Binding a proline-rich protein end with a nanobody

A stretch of protein rich in proline and alanine poses an awkward chemical problem. Its side chains offer only small surfaces to grip, and proline has no backbone NH to donate a hydrogen bond. The site here is such a stretch, the mostly looped N-terminal segment of an acyl-coenzyme A thioesterase PaaI-like protein from Acetobacteraceae.

The target sequence: MTVIPQSAEDALPPPPGFVPLPETLASSYNLAGGGFLVAQEAGALIGGFRVTAACCNRAGFCHGGKLATVCDVFLALAVVFREDLRDDFLPTVSLTMDFMAPVARGAWAELQADTLRITRSLVFAQGLVTVDGIPAARASAVYHRTPPARDSTHSMGAALRAIL

The starting nanobody: QVQLVESGGGMVQPGGSLRLSCAASGFTFEIYISSWVRRAPGKGPEWVSTIMPSDGDTSYADSVKGRFTISRDNAKNTLYLQMNSLKPEDTALYYCATLVDEDDIYRWHWGQGTQVTVSS

Structure prediction before any mutation:
């Protein structure tokens, strides 16, 4: 499911290299809000989305809930990609957002993630949302591990690498 | 096969004009959103302008408003960018991009770019 821009002001292409997520990796809630695109840079997953009118609050800035949703989904995928985790999915235990600057309609918001620590049961990660290289929001997340069934051959990481 | 080929770039003095063209083939050009994006040396991509298919609605980056005009000729499957009052900061590789439906997934397709150099 792809949200198509409805006006020229919202129809700004992403930087080259960004592609849509397969539906198996993009949550339905995230896709309903417009989703985000992914790219690879130096072995790391990079996320991004264009801030359209549909993303914005009444003041014309990207809604904090949109940023939180994108970070929640993206950080989990970024950890799986970077660390080659085999987990079937990573349910969120906690998500903390700090909104440091408004993100205007028309901006290209980019997402980066760091894996801080992986234990037997938990993943600790953080992320940064930037616009033109300037930080606008940060996220801190804890996810629960869900190791795959013993005979599973499916991998979120492999699915991500296949589209990149 | 979606194909986009830019042309019309070159070297021009400040205050000059250029018209860029982007020839589209392999898809129904007239029904899709099209844009110009530029990349200056050592910098990331910068969106320049977009034109919508249905109503011809256009949008421009603040840095080019009043100087650049996006247009298209659907009979020739060609997108244009008329660039007037050019400045040294307009020096960049200019790409056209089109958002095309492929198997119910919309993807941006890009040309190879055409170089514009504005210098004395």
């Amino acid at each position: 499911m792809t949200v198509i821009p409805q006006s020229a002001e919202d129809a700004l292409p992403p930087p080259p290299g960004f592609v849509p997520l397969p539906e198996t990796l993009a949550s339905s809630y995230n896709l309903a809000g417009g989703g985000f695109l992914v790219a690879q840079e130096a072995g790391a997953l990079i996320g991004g989305f264009r801030v359209t009118a549909a993303c914005c609050n009444r003041a014309g800035f990207c809604h904090g809930g949109k940023l939180a949703t994108v970070c929640d989904v993206f950080l989990a995928l970024a950890v799986v990609f970077r660390e080659d985790l085999r987990d079937d999915f990573l349910p969120t235990v906690s998500l903390t957002m700090d909104f440091m600057a408004p993100v205007a309609r028309g901006a290209w918001a980019e997402l980066q993630a760091d894996t801080l620590r992986i234990t037997r049961s938990l993943v600790f990660a953080q992320g940064l949302v930037t616009v033109d290289g300037i930080p606008a929001a940060r996220a801190s997340a804890v996810y629960h591990r869900t190791p795959p069934a013993r005979d599973s051959t499916h991998s979120m990481g492999a699915a991500l690498r296949a589209i990149l | 096969q979606v194909q986009l080929v830019e042309s019309g770039g070159g070297m021009v003095q400040p205050g000059g004009s250029l018209r860029l063209s982007c020839a589209a083939s392999g898809f129904t050009f007239e029904i899709y959103i099209s844009s110009w994006v530029r990349r200056a040396p050592g910098k990331g991509p910068e969106w320049v302008s977009t034109i919508m298919p249905s109503d011809g609605d256009t949008s421009y980056a603040d840095s080019v408003k009043g100087r650049f005009t996006i247009s298209r000729d659907n009979a020739k499957n060609t997108l244009y960018l008329q660039m007037n009052s050019l400045k040294p900061e307009d020096t960049a590789l200019y790409y056209c991009a089109t958002l095309v439906d492929e198997d119910d997934i919309y993807r941006w397709h890009w040309g190879q770019g055409t170089q514009v150099t504005v210098s004395s």

All structures and outcomes here are computed, with nothing measured in a lab. Numbering runs sequentially along each chain, not by an antibody scheme. Each mutant is built on and compared with the reference, the best design so far.

The first mutant is M52V, in the nanobody's CDR2 loop, where methionine lies against target Q6, S7 and A8. Predicted affinity is far lower, and the starting design stays the reference. No reliable binding arrangement emerges, perhaps because short, branched valine cannot reach along this stretch.

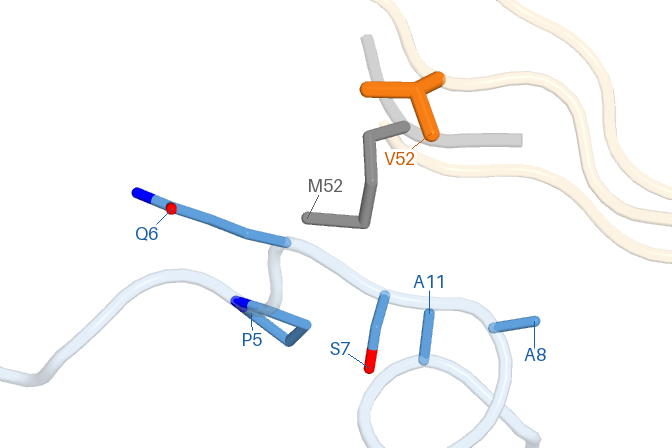
M52V near target P5, Q6, S7, A8 and A11, with the old side chain gray, the new one orange and target residues blue. Dashes in these pictures mark polar contacts in a single prediction; the discussion ignores those that don't recur across predictions.

L99Q changes a CDR3 leucine that only grazes target P5. The modelled interaction gets much weaker, and the nanobody's placement becomes uncertain. So slight a contact hardly explains the loss, though a polar amide might disturb the packing of CDR3 itself.

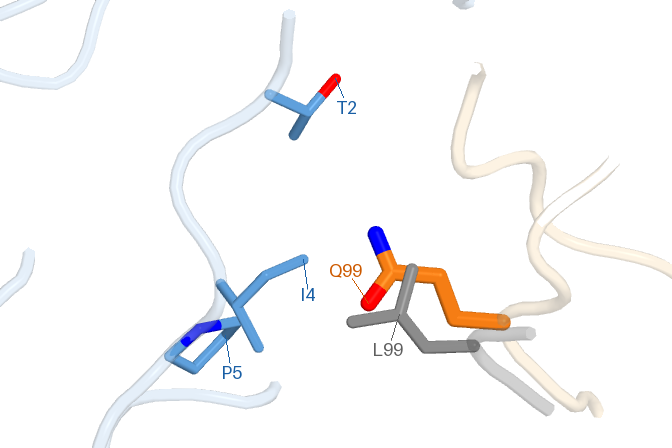
L99Q beside target T2, I4 and P5.

M52S puts serine in place of the methionine spanning target Q6 to A8. The result is far lower predicted affinity, with no dependable model of the complex. Serine probably leaves most of that surface uncovered.

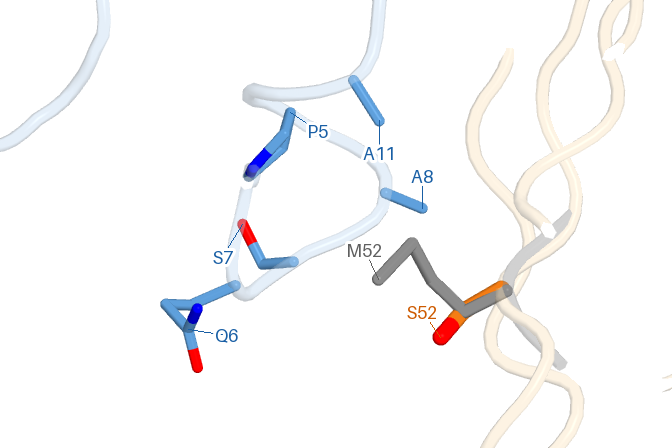
M52S laid onto the earlier design's pose, with target P5 to A8 and A11.

In CDR1, I33P replaces an isoleucine touching target P5 and A11. Predicted affinity is higher, and this mutant becomes the reference. Proline keeps the contact with target A11, while binder L99 now rests on target P5 and binder W108 on target L12. The compact ring may let its neighbors settle closer to the target.

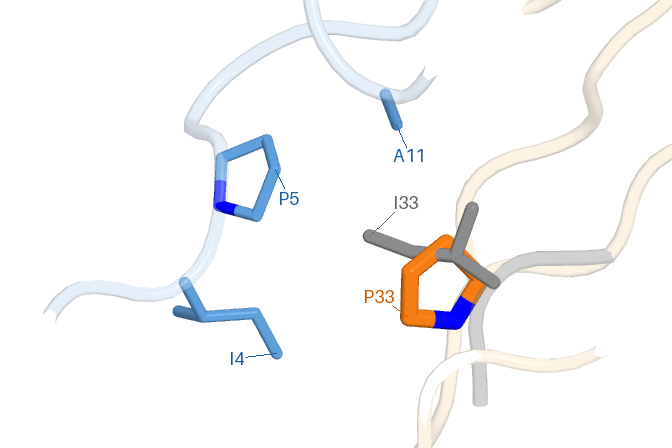
I33P with target I4, P5 and A11.

D103G removes a CDR3 aspartate that has no lasting contact with the target. The modelled interaction is essentially unchanged, so the edit is not kept. Glycine makes no steady contact either, although binder Y32 now meets target I4. This side chain seems to contribute little.

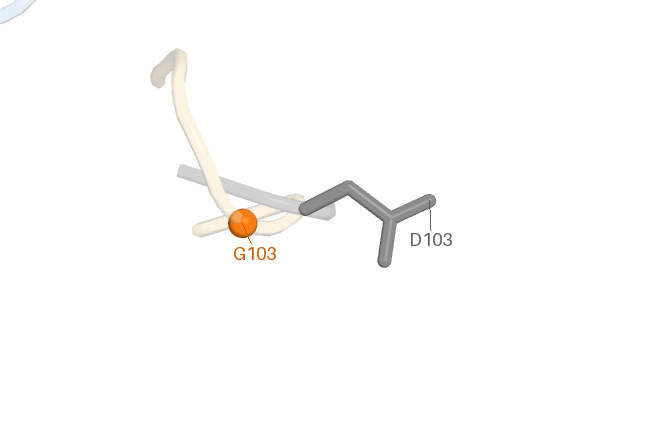
D103G, with no target residue close enough to draw.

M52L offers target Q6, S7 and A8 a leucine in place of methionine. Predicted affinity drops sharply, and no convincing bound arrangement appears. The two residues are similar in size and greasiness, which suggests that shape matters: leucine's fork may not fit where a slender chain does.

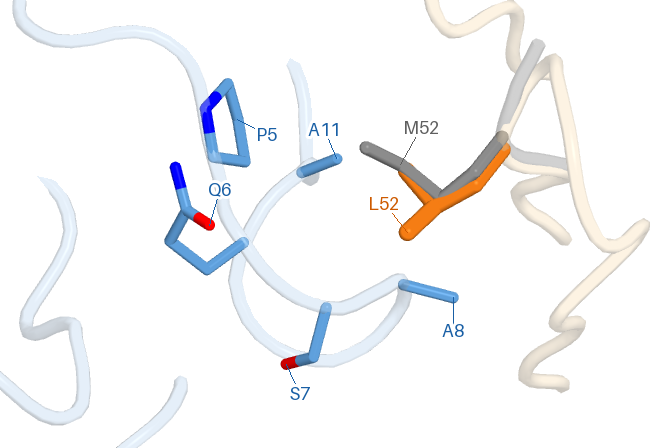
M52L alongside target P5 to A8 and A11.

Y106W edits a CDR3 tyrosine that leans on target I4 and shares a backbone-to-backbone hydrogen bond with target M1. The modelled interaction gets weaker, leaving the reference as it is. Tryptophan still touches target I4, but the hydrogen bond is gone and nothing replaces it. Its double ring may be too bulky to nestle against the end of the target chain.

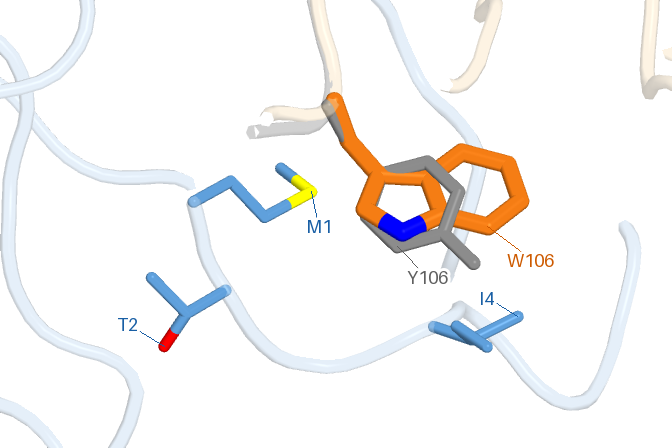
Y106W next to target M1, T2 and I4.

D57R reverses the charge of a CDR2 aspartate that hydrogen-bonds to the backbone of target A8. Predicted affinity is much lower, and the complex is too uncertain to assign contacts. Aspartate can accept a hydrogen bond from a backbone NH, a role that arginine's long, donor-rich side chain presumably cannot fill.

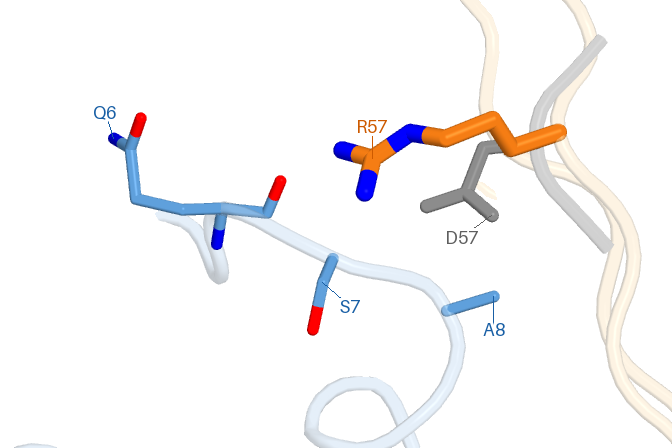
D57R laid onto the earlier design's pose, with target Q6, S7 and A8.

S35L alters a CDR1 serine that touches target P13 and hydrogen-bonds to the backbone of target A11. A far weaker modelled interaction follows, without a trustworthy placement. Leucine removes the hydroxyl and adds considerable volume, and crowding at this close approach is a plausible cause.

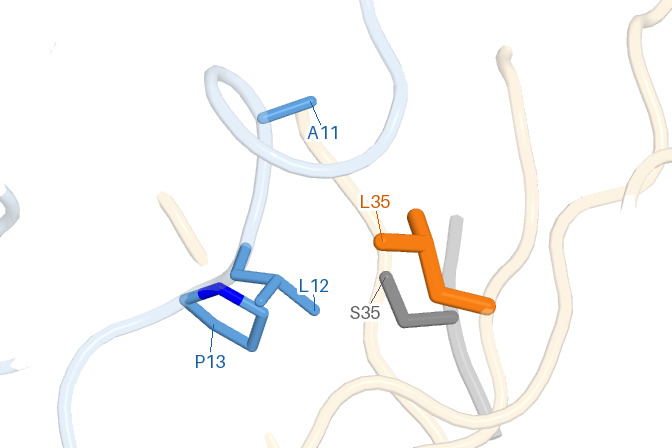
S35L facing target A11, L12 and P13.

With M52R, the methionine along target Q6 to A8 becomes another long, flexible residue. Predicted affinity falls steeply. No clear binding mode is found, so length alone seems insufficient, and arginine's large charged tip may be hard to accommodate.

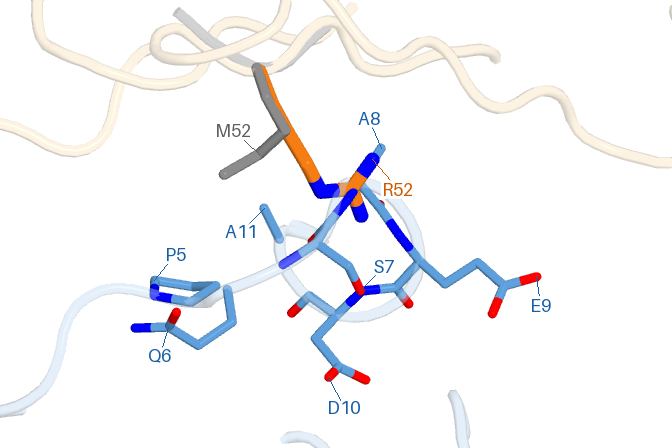
M52R laid onto the earlier design's pose, with target P5 through A11.

D57W trades the aspartate bonded to the backbone of target A8 for tryptophan. The modelled interaction weakens greatly, and the partners have no well-defined fit. The indole cannot accept a hydrogen bond as a carboxylate does, and its bulk may add to the cost.

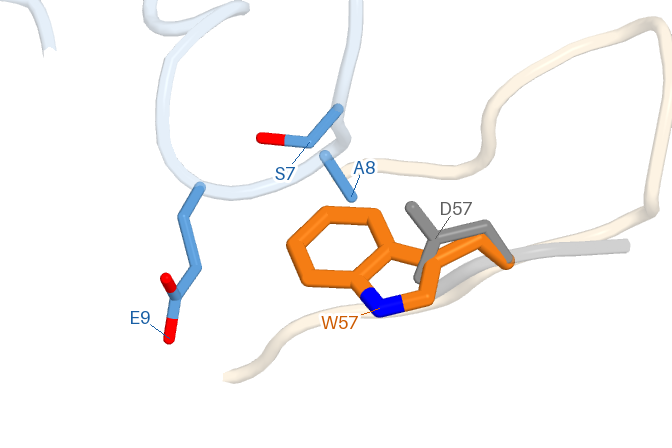
D57W laid onto the earlier design's pose, with target S7, A8 and E9.

D57F replaces the same partner of target A8 with phenylalanine. Again predicted affinity is far lower, with no reliable contacts to read. Taken with arginine and tryptophan, this suggests a need for a small acceptor, although these edits do not separate size from charge or hydrogen bonding.

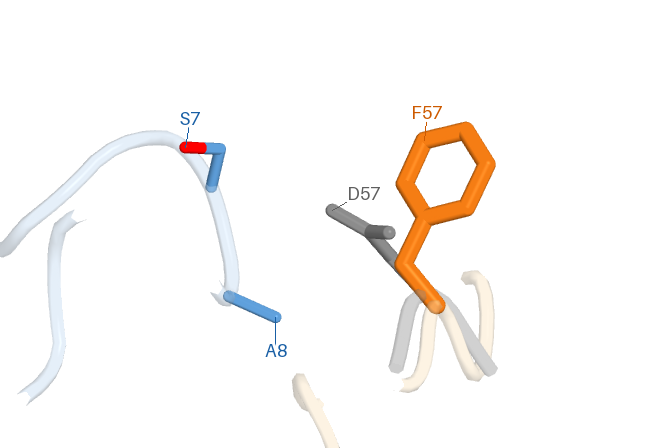
D57F laid onto the earlier design's pose, with target S7 and A8.

M52H sets an imidazole ring where methionine touches target Q6, S7 and A8. Predicted affinity holds about level, and the reference keeps methionine. Histidine preserves those contacts and adds a hydrogen bond to the backbone of target P5. Elsewhere, binder P45 meets target P16 and binder D57 meets target S7. A flat, mostly neutral ring can apparently follow this surface much as methionine does, though the added contacts bring no clear gain.

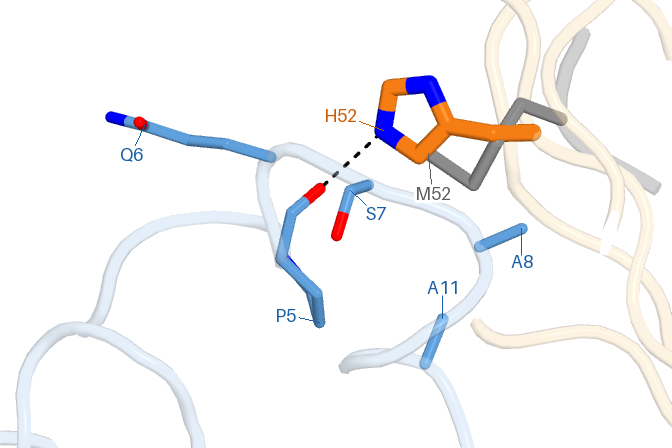
M52H with target P5 to A8 and A11.

Y106L swaps in leucine for the tyrosine that touches target I4 and bonds through its backbone to target M1. The modelled interaction gets stronger, and the edit joins I33P in the reference. Leucine gives up the hydrogen bond but lies against target T2, V3 and I4. Binder Y32 also gains contact with target I4, binder P45 reaches target P16, and binder S59 hydrogen-bonds to the backbone of target A8. A smaller aliphatic group probably lets the target's chain end tuck in better than either aromatic residue allows.

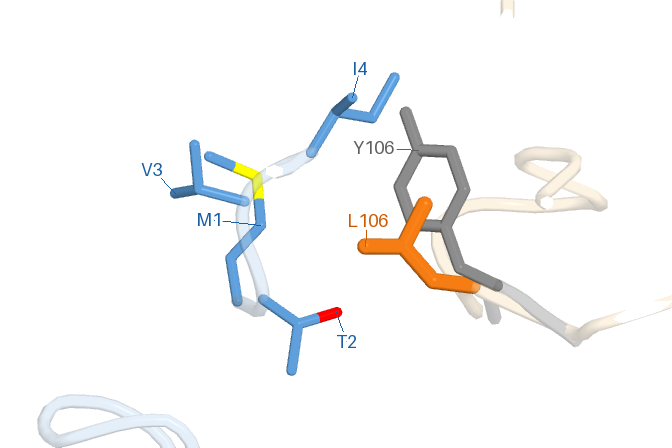
Y106L beside target M1, T2, V3 and I4.

T50V changes a CDR2 threonine that contacts target A8 and A11 and hydrogen-bonds to the latter's backbone. Predicted affinity is higher, so the edit is carried forward. Valine retains both packing contacts and adds target L12, while binder W47 gains target P13 and binder W110 gains target P16. The threonine's hydrogen bond disappears, as do those from binder S35 and S59, and binder W108 leaves target L12. Exchanging a hydroxyl for a methyl likely suits this alanine and leucine patch well enough to outweigh those losses.

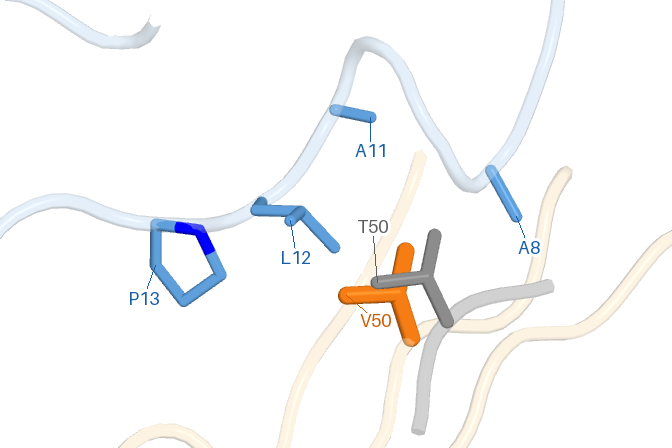
T50V among target A8, A11, L12 and P13.

The best design overall is I33P+T50V+Y106L, with a confidently modelled interface and far higher predicted affinity than the start.

Its sequence: QVQLVESGGGMVQPGGSLRLSCAASGFTFEIYPSSWVRRAPGKGPEWVSVIMPSDGDTSYADSVKGRFTISRDNAKNTLYLQMNSLKPEDTALYYCATLVDEDDILRWHWGQGTQVTVSS

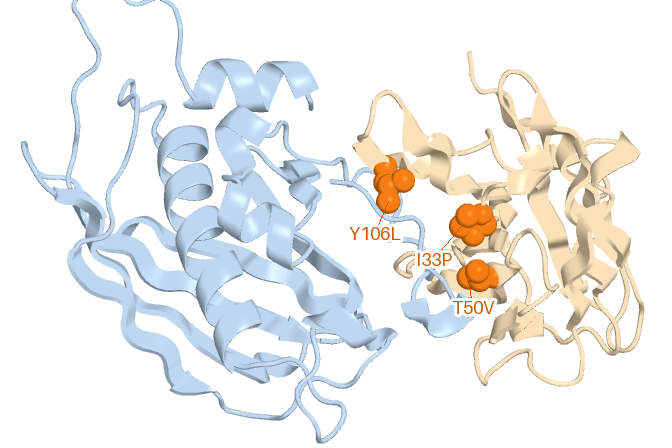
The whole final complex, with the target pale blue, the binder pale orange and side chains that differ from the start as orange spheres.

Against this target, the predictions favor compact nonpolar side chains that fit closely. On the binder, that means proline at 33 against target A11, valine at 50 against target A8, A11 and L12, and leucine at 106 against target T2 and I4. Leucine is also preferred to glutamine at binder position 99, beside target P5. Binder V37, P45, W47, W108 and W110 cover the target's run of prolines from P13 to P16, although no mutant tests them.

The predictions also favor methionine or histidine at binder position 52 to follow target P5 to A8, aspartate at 57 to meet the backbone of target A8, and a small serine at 35 beside target P13. They argue against short, forked aliphatic or long charged residues at 52, bulky replacements at 35 and 57, and tryptophan at 106. Hydrogen bonds are best judged one at a time: the one from binder D57 appears worth protecting, while those at binder positions 50 and 106 can be traded for better nonpolar packing.